Side-chain swaps in a minibinder against a peptidylprolyl isomerase

The target is a eukaryotic peptidylprolyl isomerase.

Target sequence: MGVTRTVVREGAGRTPNAGEVVKAHYTGRLKDSGHEFDSSRDRGKPLTFVIGIGSVIKGWDEGISEMKLGEASTLHVTSDYGYGREGAGPIPPNADLEFDVELVAIGNDAIPGNSSVSTCEAFGIQLCAVQ

Starting binder: MSEKEKLLEKAKELAEEFLKKNPELKNEKPPVLEKYINGNPMVRVILGRGKDGEVYQLIYFPEKDEFYIIEIPKEVIPAYLLKYLQ

Predicted starting complex, target first:
């Protein structure tokens, strides 16, 4: 209902709390066609965001909040938890979405091969913005 | 002035400093959004859009005096935030 989660690989860590900064890799596609509209892996770095505050779509805030650190899952997001009847950019109206998500950092905790939320991301205005 | 007003002023100050150094984001009136998480304030300033449509936000946590500049791709930013951007 709104968002459901299919675990692909179990995590071993904790889940994030609202207000924590997290890093996640994702690949998003339209459910009906399978068309990929975005991927953090194509950009070579995970997305950093604050969970549970409405900084990302509702399907992410609720779905990723249930993921353990290190978990890889597919989030199945109905259009009302995505972009609804209006759509957005490459996402058409009433589109149900799927996201392959890997939660790679929660605050200072990160899985191997990934950095935690860095001092640059916490304090460096120019350093974090100039990537 | 109230504690709320002081928190908002600090966040605006940080946002102004960032926008001066990143004029390509150009947002003359960056919206300021406030939220309380478990009784702790968090202040968010919507800085502007990058050239690929990504949304830059300043997130300030007054209790720890920490801030983050985060970049959210247009494909995962909630629709309600897009209305604050040009």
């Amino acid at each position: 209902m709104g968002v459901t989660r299919t675990v692909v690989r179990e995590g071993a860590g904790r889940t994030p709390n609202a207000g924590e900064v997290v890093k996640a890799h994702y690949t998003g596609r339209l459910k009906d066609s399978g068309h990929e509209f975005d991927s953090s892996r194509d950009r070579g770095k995970p997305l950093t965001f604050v969970i549970g505050i409405g900084s990302v779509i509702k399907g992410w805030d609720e779905g990723i909040s249930e993921m353990k650190l290190g978990e890889a899952s597919t989030l199945h997001v109905t259009s009302d938890y995505g972009y609804g009847r209006e759509g957005a950019g490459p996402i058409p109206p009433n589109a149900d979405l799927e996201f392959d998500v890997e939660l790679v950092a929660i605050g200072n905790d990160a899985i191997p091969g990934n950095s935690s939320v860095s001092t640059c991301e916490a304090f460096g205005i120019q350093l974090c913005a100039v990537q | 002035m109230s504690e709320k007003e002081k928190l908002l002023e600090k966040a605006k100050e940080l946002a102004e400093e960032f926008l001066k150094k990143n004029p390509e984001l150009k947002n003359e009136k960056p919206p300021v959004l406030e939220k309380y998480i478990n009784g702790n304030p968090m202040v968010r300033v919507i800085l502007g859009r990058g050239k690929d449509g990504e949304v830059y936000q300043l997130i300030y946590f007054p209790e720890k005096d920490e801030f983050y500049i985060i970049e959210i791709p247009k494909e995962v930013i909630p629709a309600y935030l897009l209305k604050y951007l040009q």

All structures and binding changes here are computed predictions, not laboratory measurements.

Trial 1. In this model, Glu75Lys + Val76Leu appears to leave the binder no better or worse at binding. Both sit in a binder loop. Lys75 removes a like-charge pairing with target Asp38 and hydrogen-bonds to the backbone of target Phe37. Leu76 keeps valine's backbone bonds and contact with target Trp60, and also reaches target Tyr26 and Phe99. These apparent gains bring no net benefit, so the starting binder remains the template, the design that receives the next swaps.

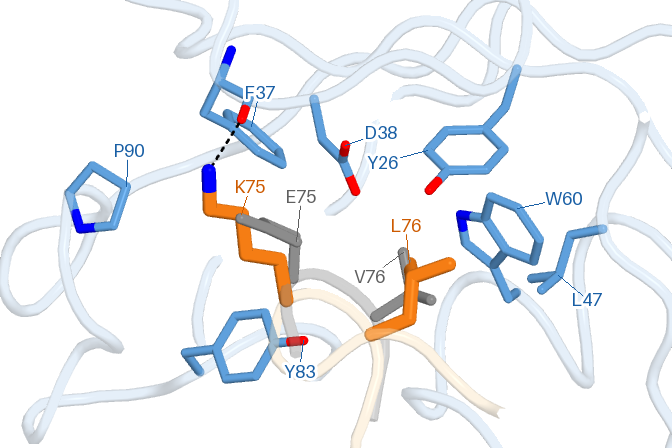
Glu75Lys + Val76Leu near target Tyr26, Phe37, Asp38 and Trp60, with old side chains gray, new ones orange and target residues blue. In every panel, a dashed line is a polar contact in that particular model; the discussion ignores those that don't recur across predictions.

Trial 2. Judged against the template, Lys74Arg + Pro78Val confers diminished predicted binding. In the template's loop, Lys74 bonds through its backbone to target Tyr83, and Pro78 rests against target Ser55 and Val56. The variant cannot be placed reliably. Losing proline's rigidity may loosen the loop, though the swaps are not separated.

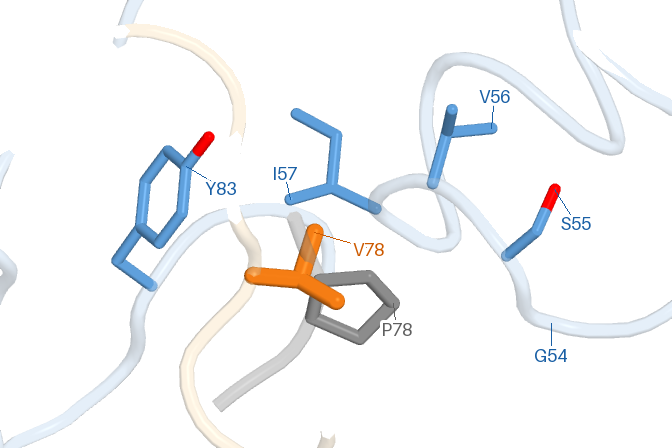
Pro78Val beside target Ser55, Val56 and Ile57.

Trial 3. Versus the template, the Ile37Leu + Gln57Met variant is probably the weaker binder. Ile37, on the binder's first strand, lies against target Ala18, while Gln57, on the third, grazes target Ser55. The variant has no dependable docking position, so contacts cannot explain the loss.

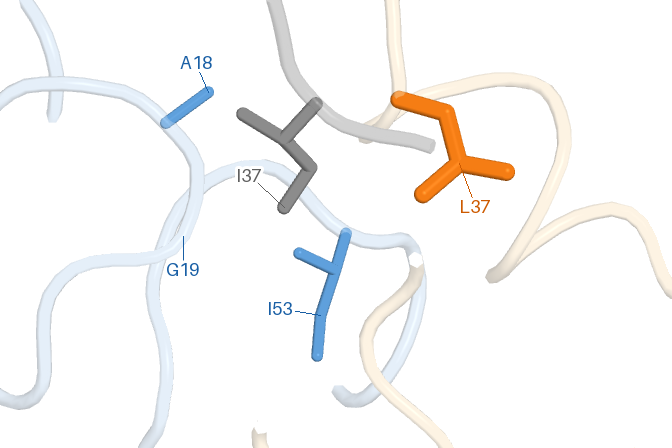
Ile37Leu near target Ala18, Gly19 and Ile53.

Trial 4. Predicted consequence of Ile37His + Ile70Phe + Lys74Glu: strengthened binding. On the binder's fourth strand, Ile70 only brushes target Thr48, Phe49 and Val50, whereas Phe70 settles against these and target Val21. His37 gives up the target Ala18 contact, and Glu74 keeps the backbone bond to target Tyr83. A broad ring covering a largely nonpolar strand surface is the likeliest explanation, though it is not tested alone. This variant becomes the template.

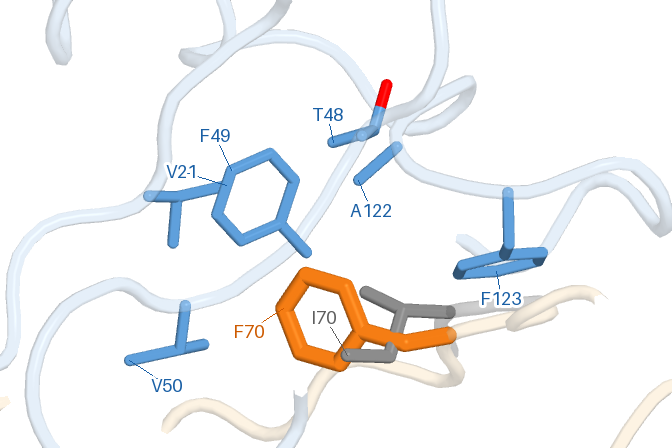
Ile70Phe with target Val21, Thr48, Phe49 and Val50.

Trial 5. The sequence containing Phe70Ala + Glu74Ser is predicted to bind much more loosely. Ala70 only skims target Thr48 and Phe49, and Ser74 loses the backbone bond to target Tyr83. Binder Arg44 also loses its hydrogen bond to the backbone of target Gly54. A methyl group probably cannot cover the surface the ring occupies. The template stays.

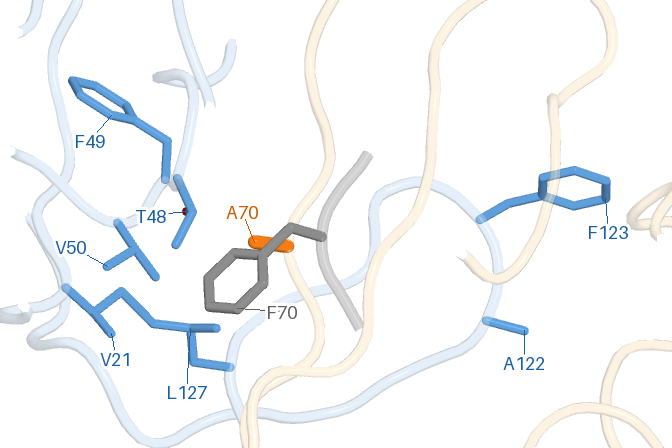
Phe70Ala facing target Val21, Thr48, Phe49 and Val50.

Trial 6. Carrying Ile69Ala + Val76Arg, the binder is expected to bind far worse than the template. Ile69, on the fourth strand, touches target Phe123, and Val76 now nestles among target Tyr26, Trp60 and Phe99. No credible complex emerges for the variant. This aromatic pocket accommodates valine or leucine but plausibly resists a long, charged arginine; trimming residue 69 may add to the cost.

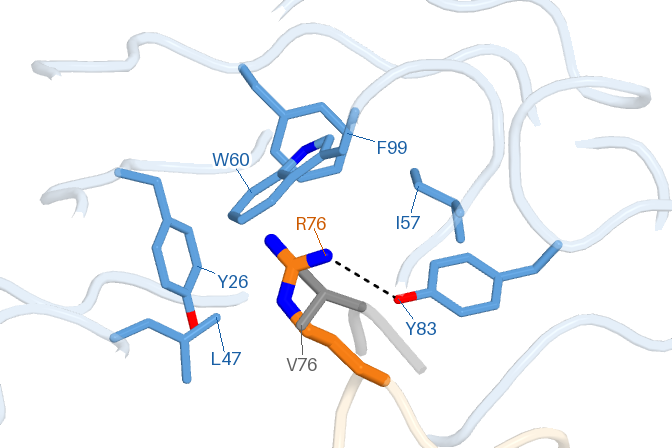
Val76Arg among target Tyr26, Trp60 and Phe99.

Trial 7. In this model, Ile59Phe + Glu66Arg + Tyr68Ile appears to leave the binder worse at binding. Third-strand residue 59 trades target Val50 for Ile53 and Ser55. On the fourth strand, previously little engaged at these positions, Arg66 reaches target Pro112, Val117 and Ala129, and Ile68 reaches target Val50, Ala110 and Leu127. However, the binder shifts, and Phe70 leaves target Val21 and Thr48. The new contacts seem a poor exchange for that fit.

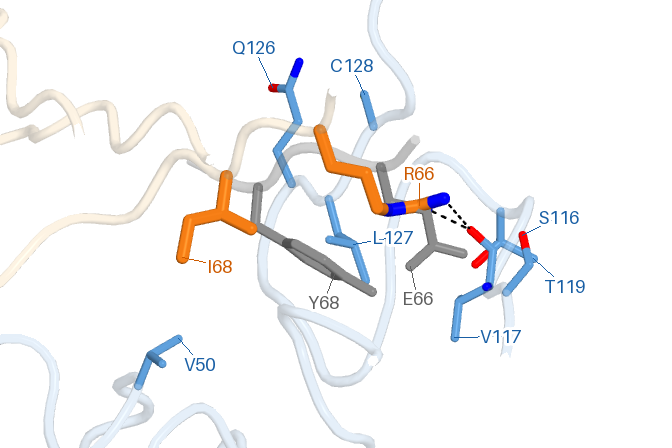
Glu66Arg + Tyr68Ile near target Val50, Val117 and Leu127.

Trial 8. Judged against the template, Lys4Glu + Gln57Met + Phe70Ile confers greatly diminished predicted binding. Residue 4, in the first helix, has no lasting target contact either way. The binder moves, with Met57 meeting target Phe49 and Val50, formerly touched by Phe70, and Ile70 meeting target Thr48 and Pro112. Binder Met42, Arg44 and Ile72 lose contacts. The result fits a preference for phenylalanine at 70, though Met57 may share responsibility.

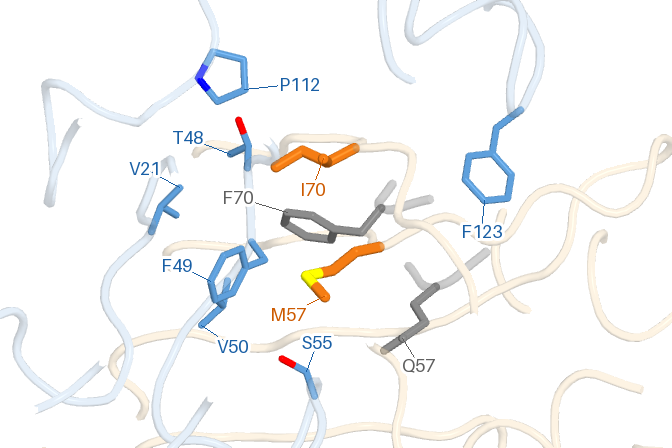
Gln57Met + Phe70Ile around target Thr48, Phe49, Val50 and Pro112.

Trial 9. Versus the template, the Glu66Arg + Pro78Leu + Leu81Gly variant is probably a much weaker binder. In the template, Glu66 has no stable partner, Pro78 meets target Ser55 and Val56, and second-helix Leu81 grazes target Gly54. The variant's placement is uncertain. Removing proline and putting flexible glycine in the adjoining helix could both disorder this segment.

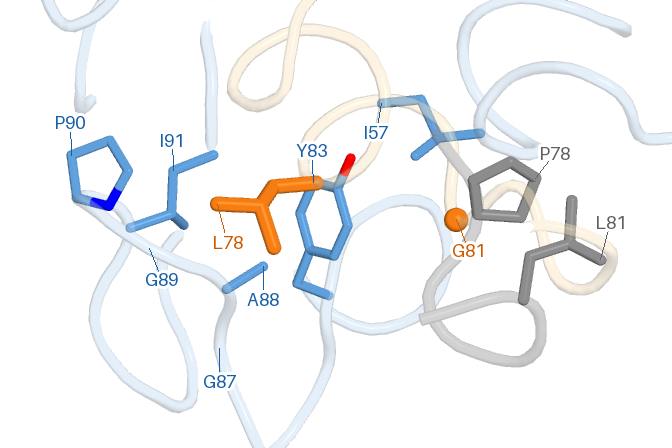
Pro78Leu + Leu81Gly, laid onto the template's pose, near target Ile57, Tyr83 and Pro90.

Trial 10. Predicted consequence of Phe18Thr + Phe70Tyr: greatly weakened binding. First-helix Phe18 has no persistent target contact, and Thr18 only brushes target Leu127. As the binder shifts, Tyr70 keeps target Val21 and Val50 but exchanges Thr48 and Phe49 for Ile53. The bonds from binder Arg44 and Glu74 to the target disappear. The added hydroxyl may suit this nonpolar patch poorly, or threonine may disturb the helix.

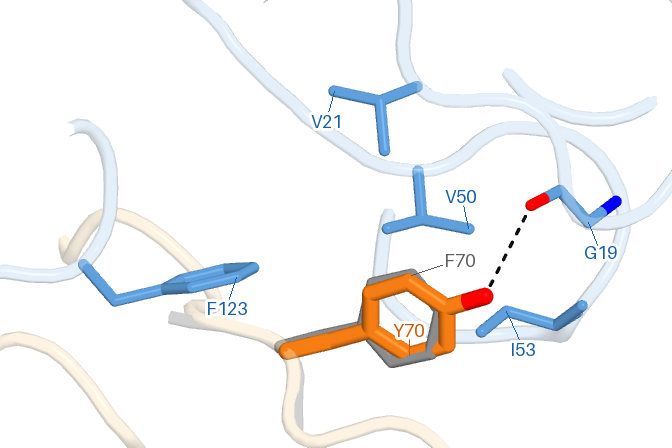
Phe70Tyr, with the old binder laid onto the new pose, near target Val21, Val50 and Ile53.

Trial 11. The sequence containing Phe18Leu + Ile69Phe is predicted to bind more loosely. Leu18 gains target Ile125, and Phe69 adds target Ala122 to the existing Phe123 contact, while binder Val76 loses target Tyr26. Extra nonpolar contact with the target's C-terminal stretch does not pay off, for reasons the contacts leave unclear.

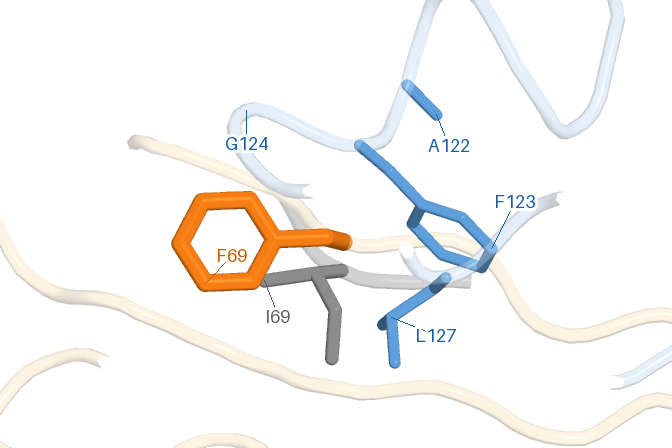
Ile69Phe beside target Ala122, Phe123 and Leu127.

Trial 12. Carrying Phe18Tyr + Glu66Lys, the binder is expected to bind better than the template. Neither position holds a consistent target contact before or after. Elsewhere, binder Tyr68 gains target Ile111, and binder Lys83 forms a salt bridge with target Glu86. The benefit appears indirect and cannot be assigned to either swap. Both carry forward into the new template.

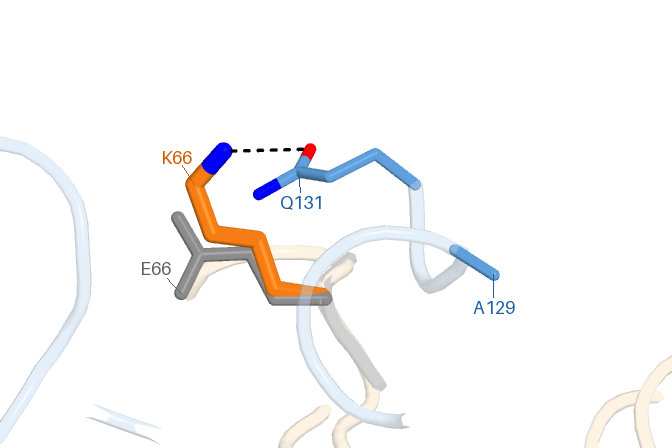
Glu66Lys near target Ala129 and Gln131.

Trial 13. In this model, His37Tyr + Ile69Phe appears to leave the binder far worse at binding. His37 now touches target Ile53; Tyr37 adds target Ala18, Gly19 and Gly52, hydrogen-bonding to the last one's backbone. Phe69, replacing a now disengaged isoleucine, meets target Phe123 and Leu127 and forms a backbone bond with target Ala122. Both contacts gained in trial 12 vanish, as does a bond from binder Gln57 to target Ser55. The larger rings may win local contacts at the expense of the wider fit.

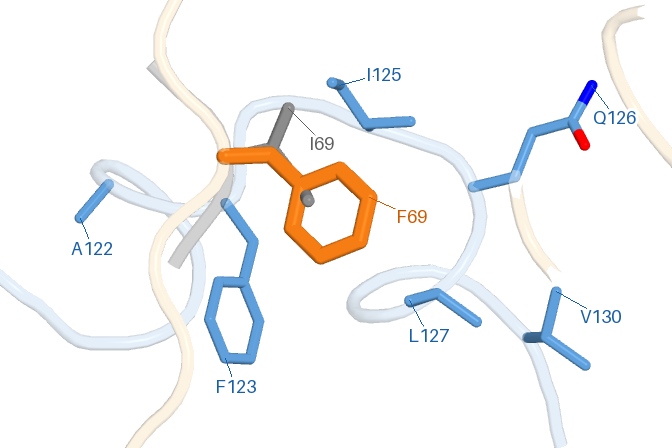
Ile69Phe with target Ala122, Phe123 and Leu127.

Trial 14. Judged against the template, Met42Tyr + Tyr68Leu confers diminished predicted binding. Second-strand Met42 lies against target Gly19 and Ile53; Tyr42 loses Gly19 but bonds to the Ile53 backbone. Residue 68 moves from target Ile111 to Val21. The binder shifts, Phe70 loses target Val21, and Arg44 switches its bond from target Gly54 to Ile53. Methionine's flexibility may suit this spot better than a rigid ring, although neither swap is isolated.

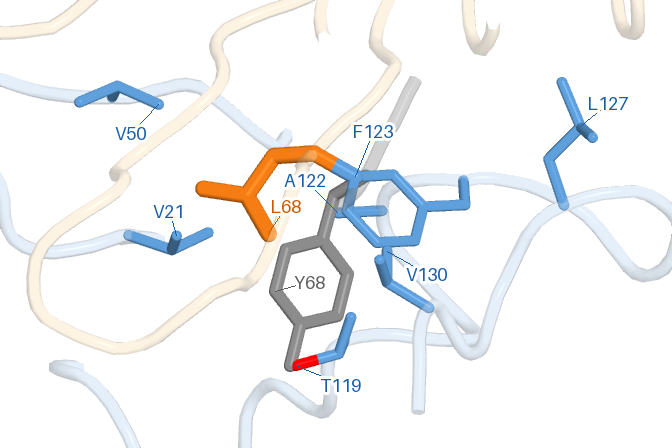
Tyr68Leu near target Val21, Val50 and Leu127.

Trial 15. Versus the template, the Glu71Lys + Ile77Arg variant is probably a much weaker binder. Fourth-strand Glu71 only grazes target Leu47, and loop residue Ile77 bonds through its backbone to target Tyr83. The variant finds no trustworthy binding position. Arginine might upset the loop's shape, but there are no contacts to confirm this.

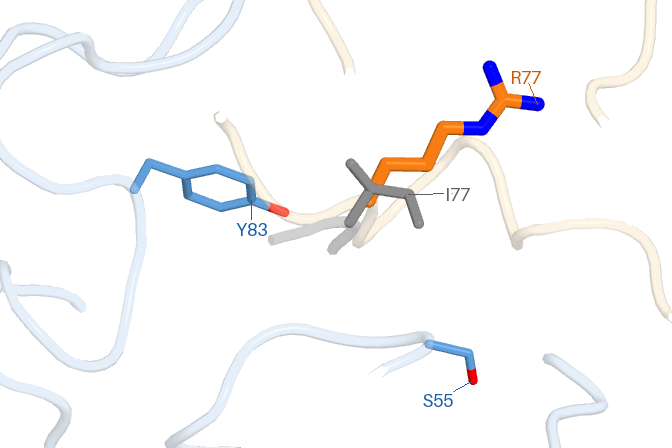
Ile77Arg near target Ser55 and Tyr83.

Trial 16. Predicted consequence of His37Ile + Tyr56Ser + Gln57Asn: greatly weakened binding. Ile37 keeps target Ile53 and adds Ala18. On the third strand, residue 56 has no regular target contact either way, while the shorter Asn57 loses glutamine's hydrogen bonds to target Ser55. The binder shifts and sheds the contacts gained in trial 12. Losing Tyr56 might also weaken the binder's own fold. The template stays.

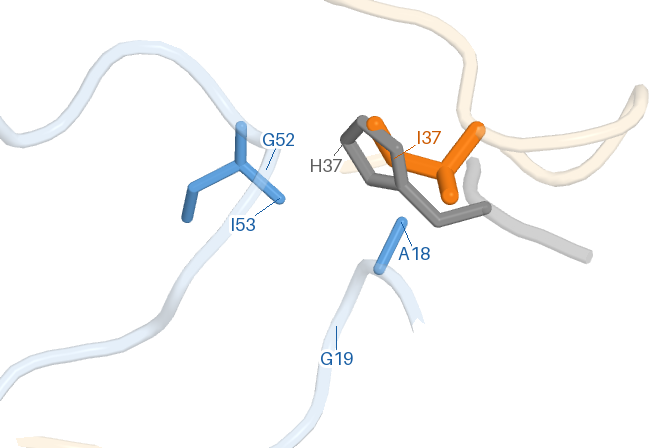
His37Ile beside target Ala18, Gly52 and Ile53.

Trial 17. The sequence containing His37Ile + Ala79Leu is predicted to bind more tightly. Residue 37 exchanges target Ile53 for Ala18. In the second helix, Ala79 touches target Tyr83, whereas the longer Leu79 lies along target Glu86, and neighboring Tyr80 gains a bond to the backbone of target Gly54. Binder Gln57 loses its bond to the target Ser55 backbone, so that bond seems dispensable. Since His37Ile appears here too, the loss in trial 16 probably comes from its companion swaps. This variant becomes the template.

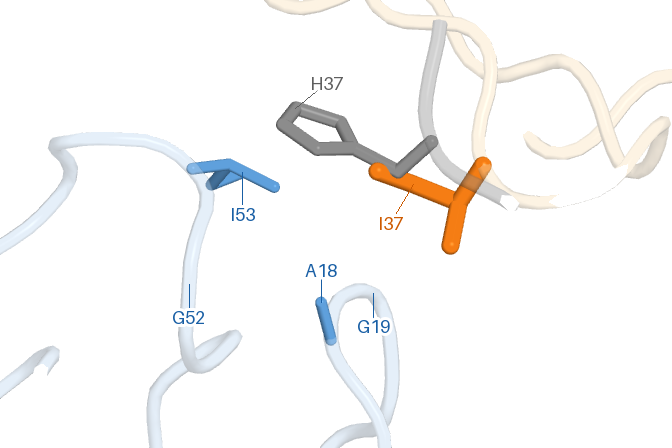
His37Ile near target Ala18, Gly19 and Ile53.

Trial 18. Carrying Phe70Tyr + Glu75Gly, the binder is expected to bind far worse than the template. Tyr70 again loses target Thr48, and binder Arg44 loses target Gly54. Gly75 keeps the backbone bond to target Tyr83 and avoids the like charge of target Asp38, but abandons side-chain contact with target Phe37, Asp38 and Pro90. Both the hydroxyl and a barer, more flexible loop may contribute, and a new salt bridge from binder Glu71 to target Lys45 does not compensate.

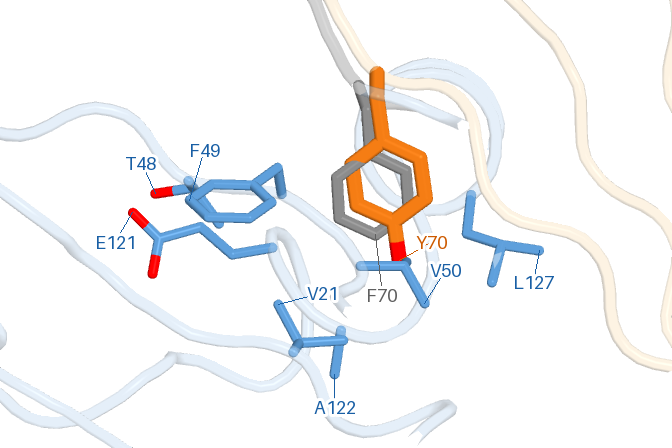
Phe70Tyr with target Val21, Thr48, Phe49 and Val50.

The best design is the trial 17 variant, which differs from the start by Phe18Tyr + Glu66Lys + Ile70Phe + Lys74Glu + Ala79Leu. It has a confidently modelled interface and far better predicted binding than the starting binder.

Final binder: MSEKEKLLEKAKELAEEYLKKNPELKNEKPPVLEKYINGNPMVRVILGRGKDGEVYQLIYFPEKDKFYIFEIPEEVIPLYLLKYLQ

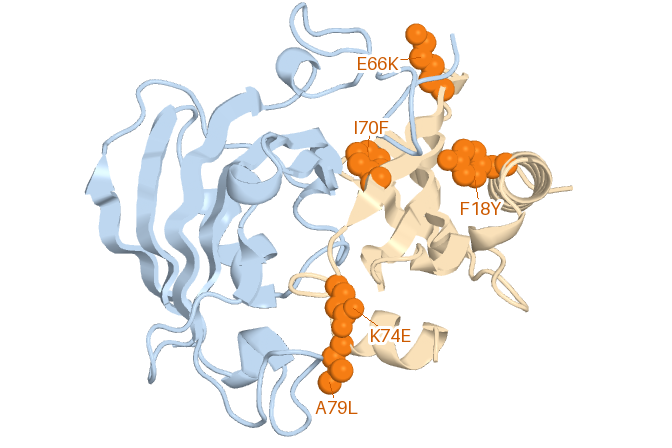
The final complex, with the target pale blue, the binder pale orange and side chains that differ from the start as orange spheres.

The predictions favor phenylalanine at binder position 70, covering target Val21, Thr48, Phe49 and Val50. They also favor a binder loop whose backbone at 74 to 77 bonds to target Tyr83, with valine or leucine at 76 bonding to the target Ile57 backbone and facing target Trp60 and Phe99. Position 75 appears to need a long side chain more than a particular charge, and Pro78 is best kept against target Ser55 and Val56. Around these, the favored binder has Ile37 at target Ala18, Met42 and Arg44 at target Ile53 and Gly54, Ile59 at target Val50, Tyr68 at target Ile111, and Leu79 and Lys83 at target Glu86.

Because every swap comes in combination, the cautions are inferences. The predictions disfavor variants with smaller residues or tyrosine at binder position 70, arginine at 76 or 77, glycine at 75, or phenylalanine at 69, and those that gain peripheral contacts while shifting the binder off its central ones.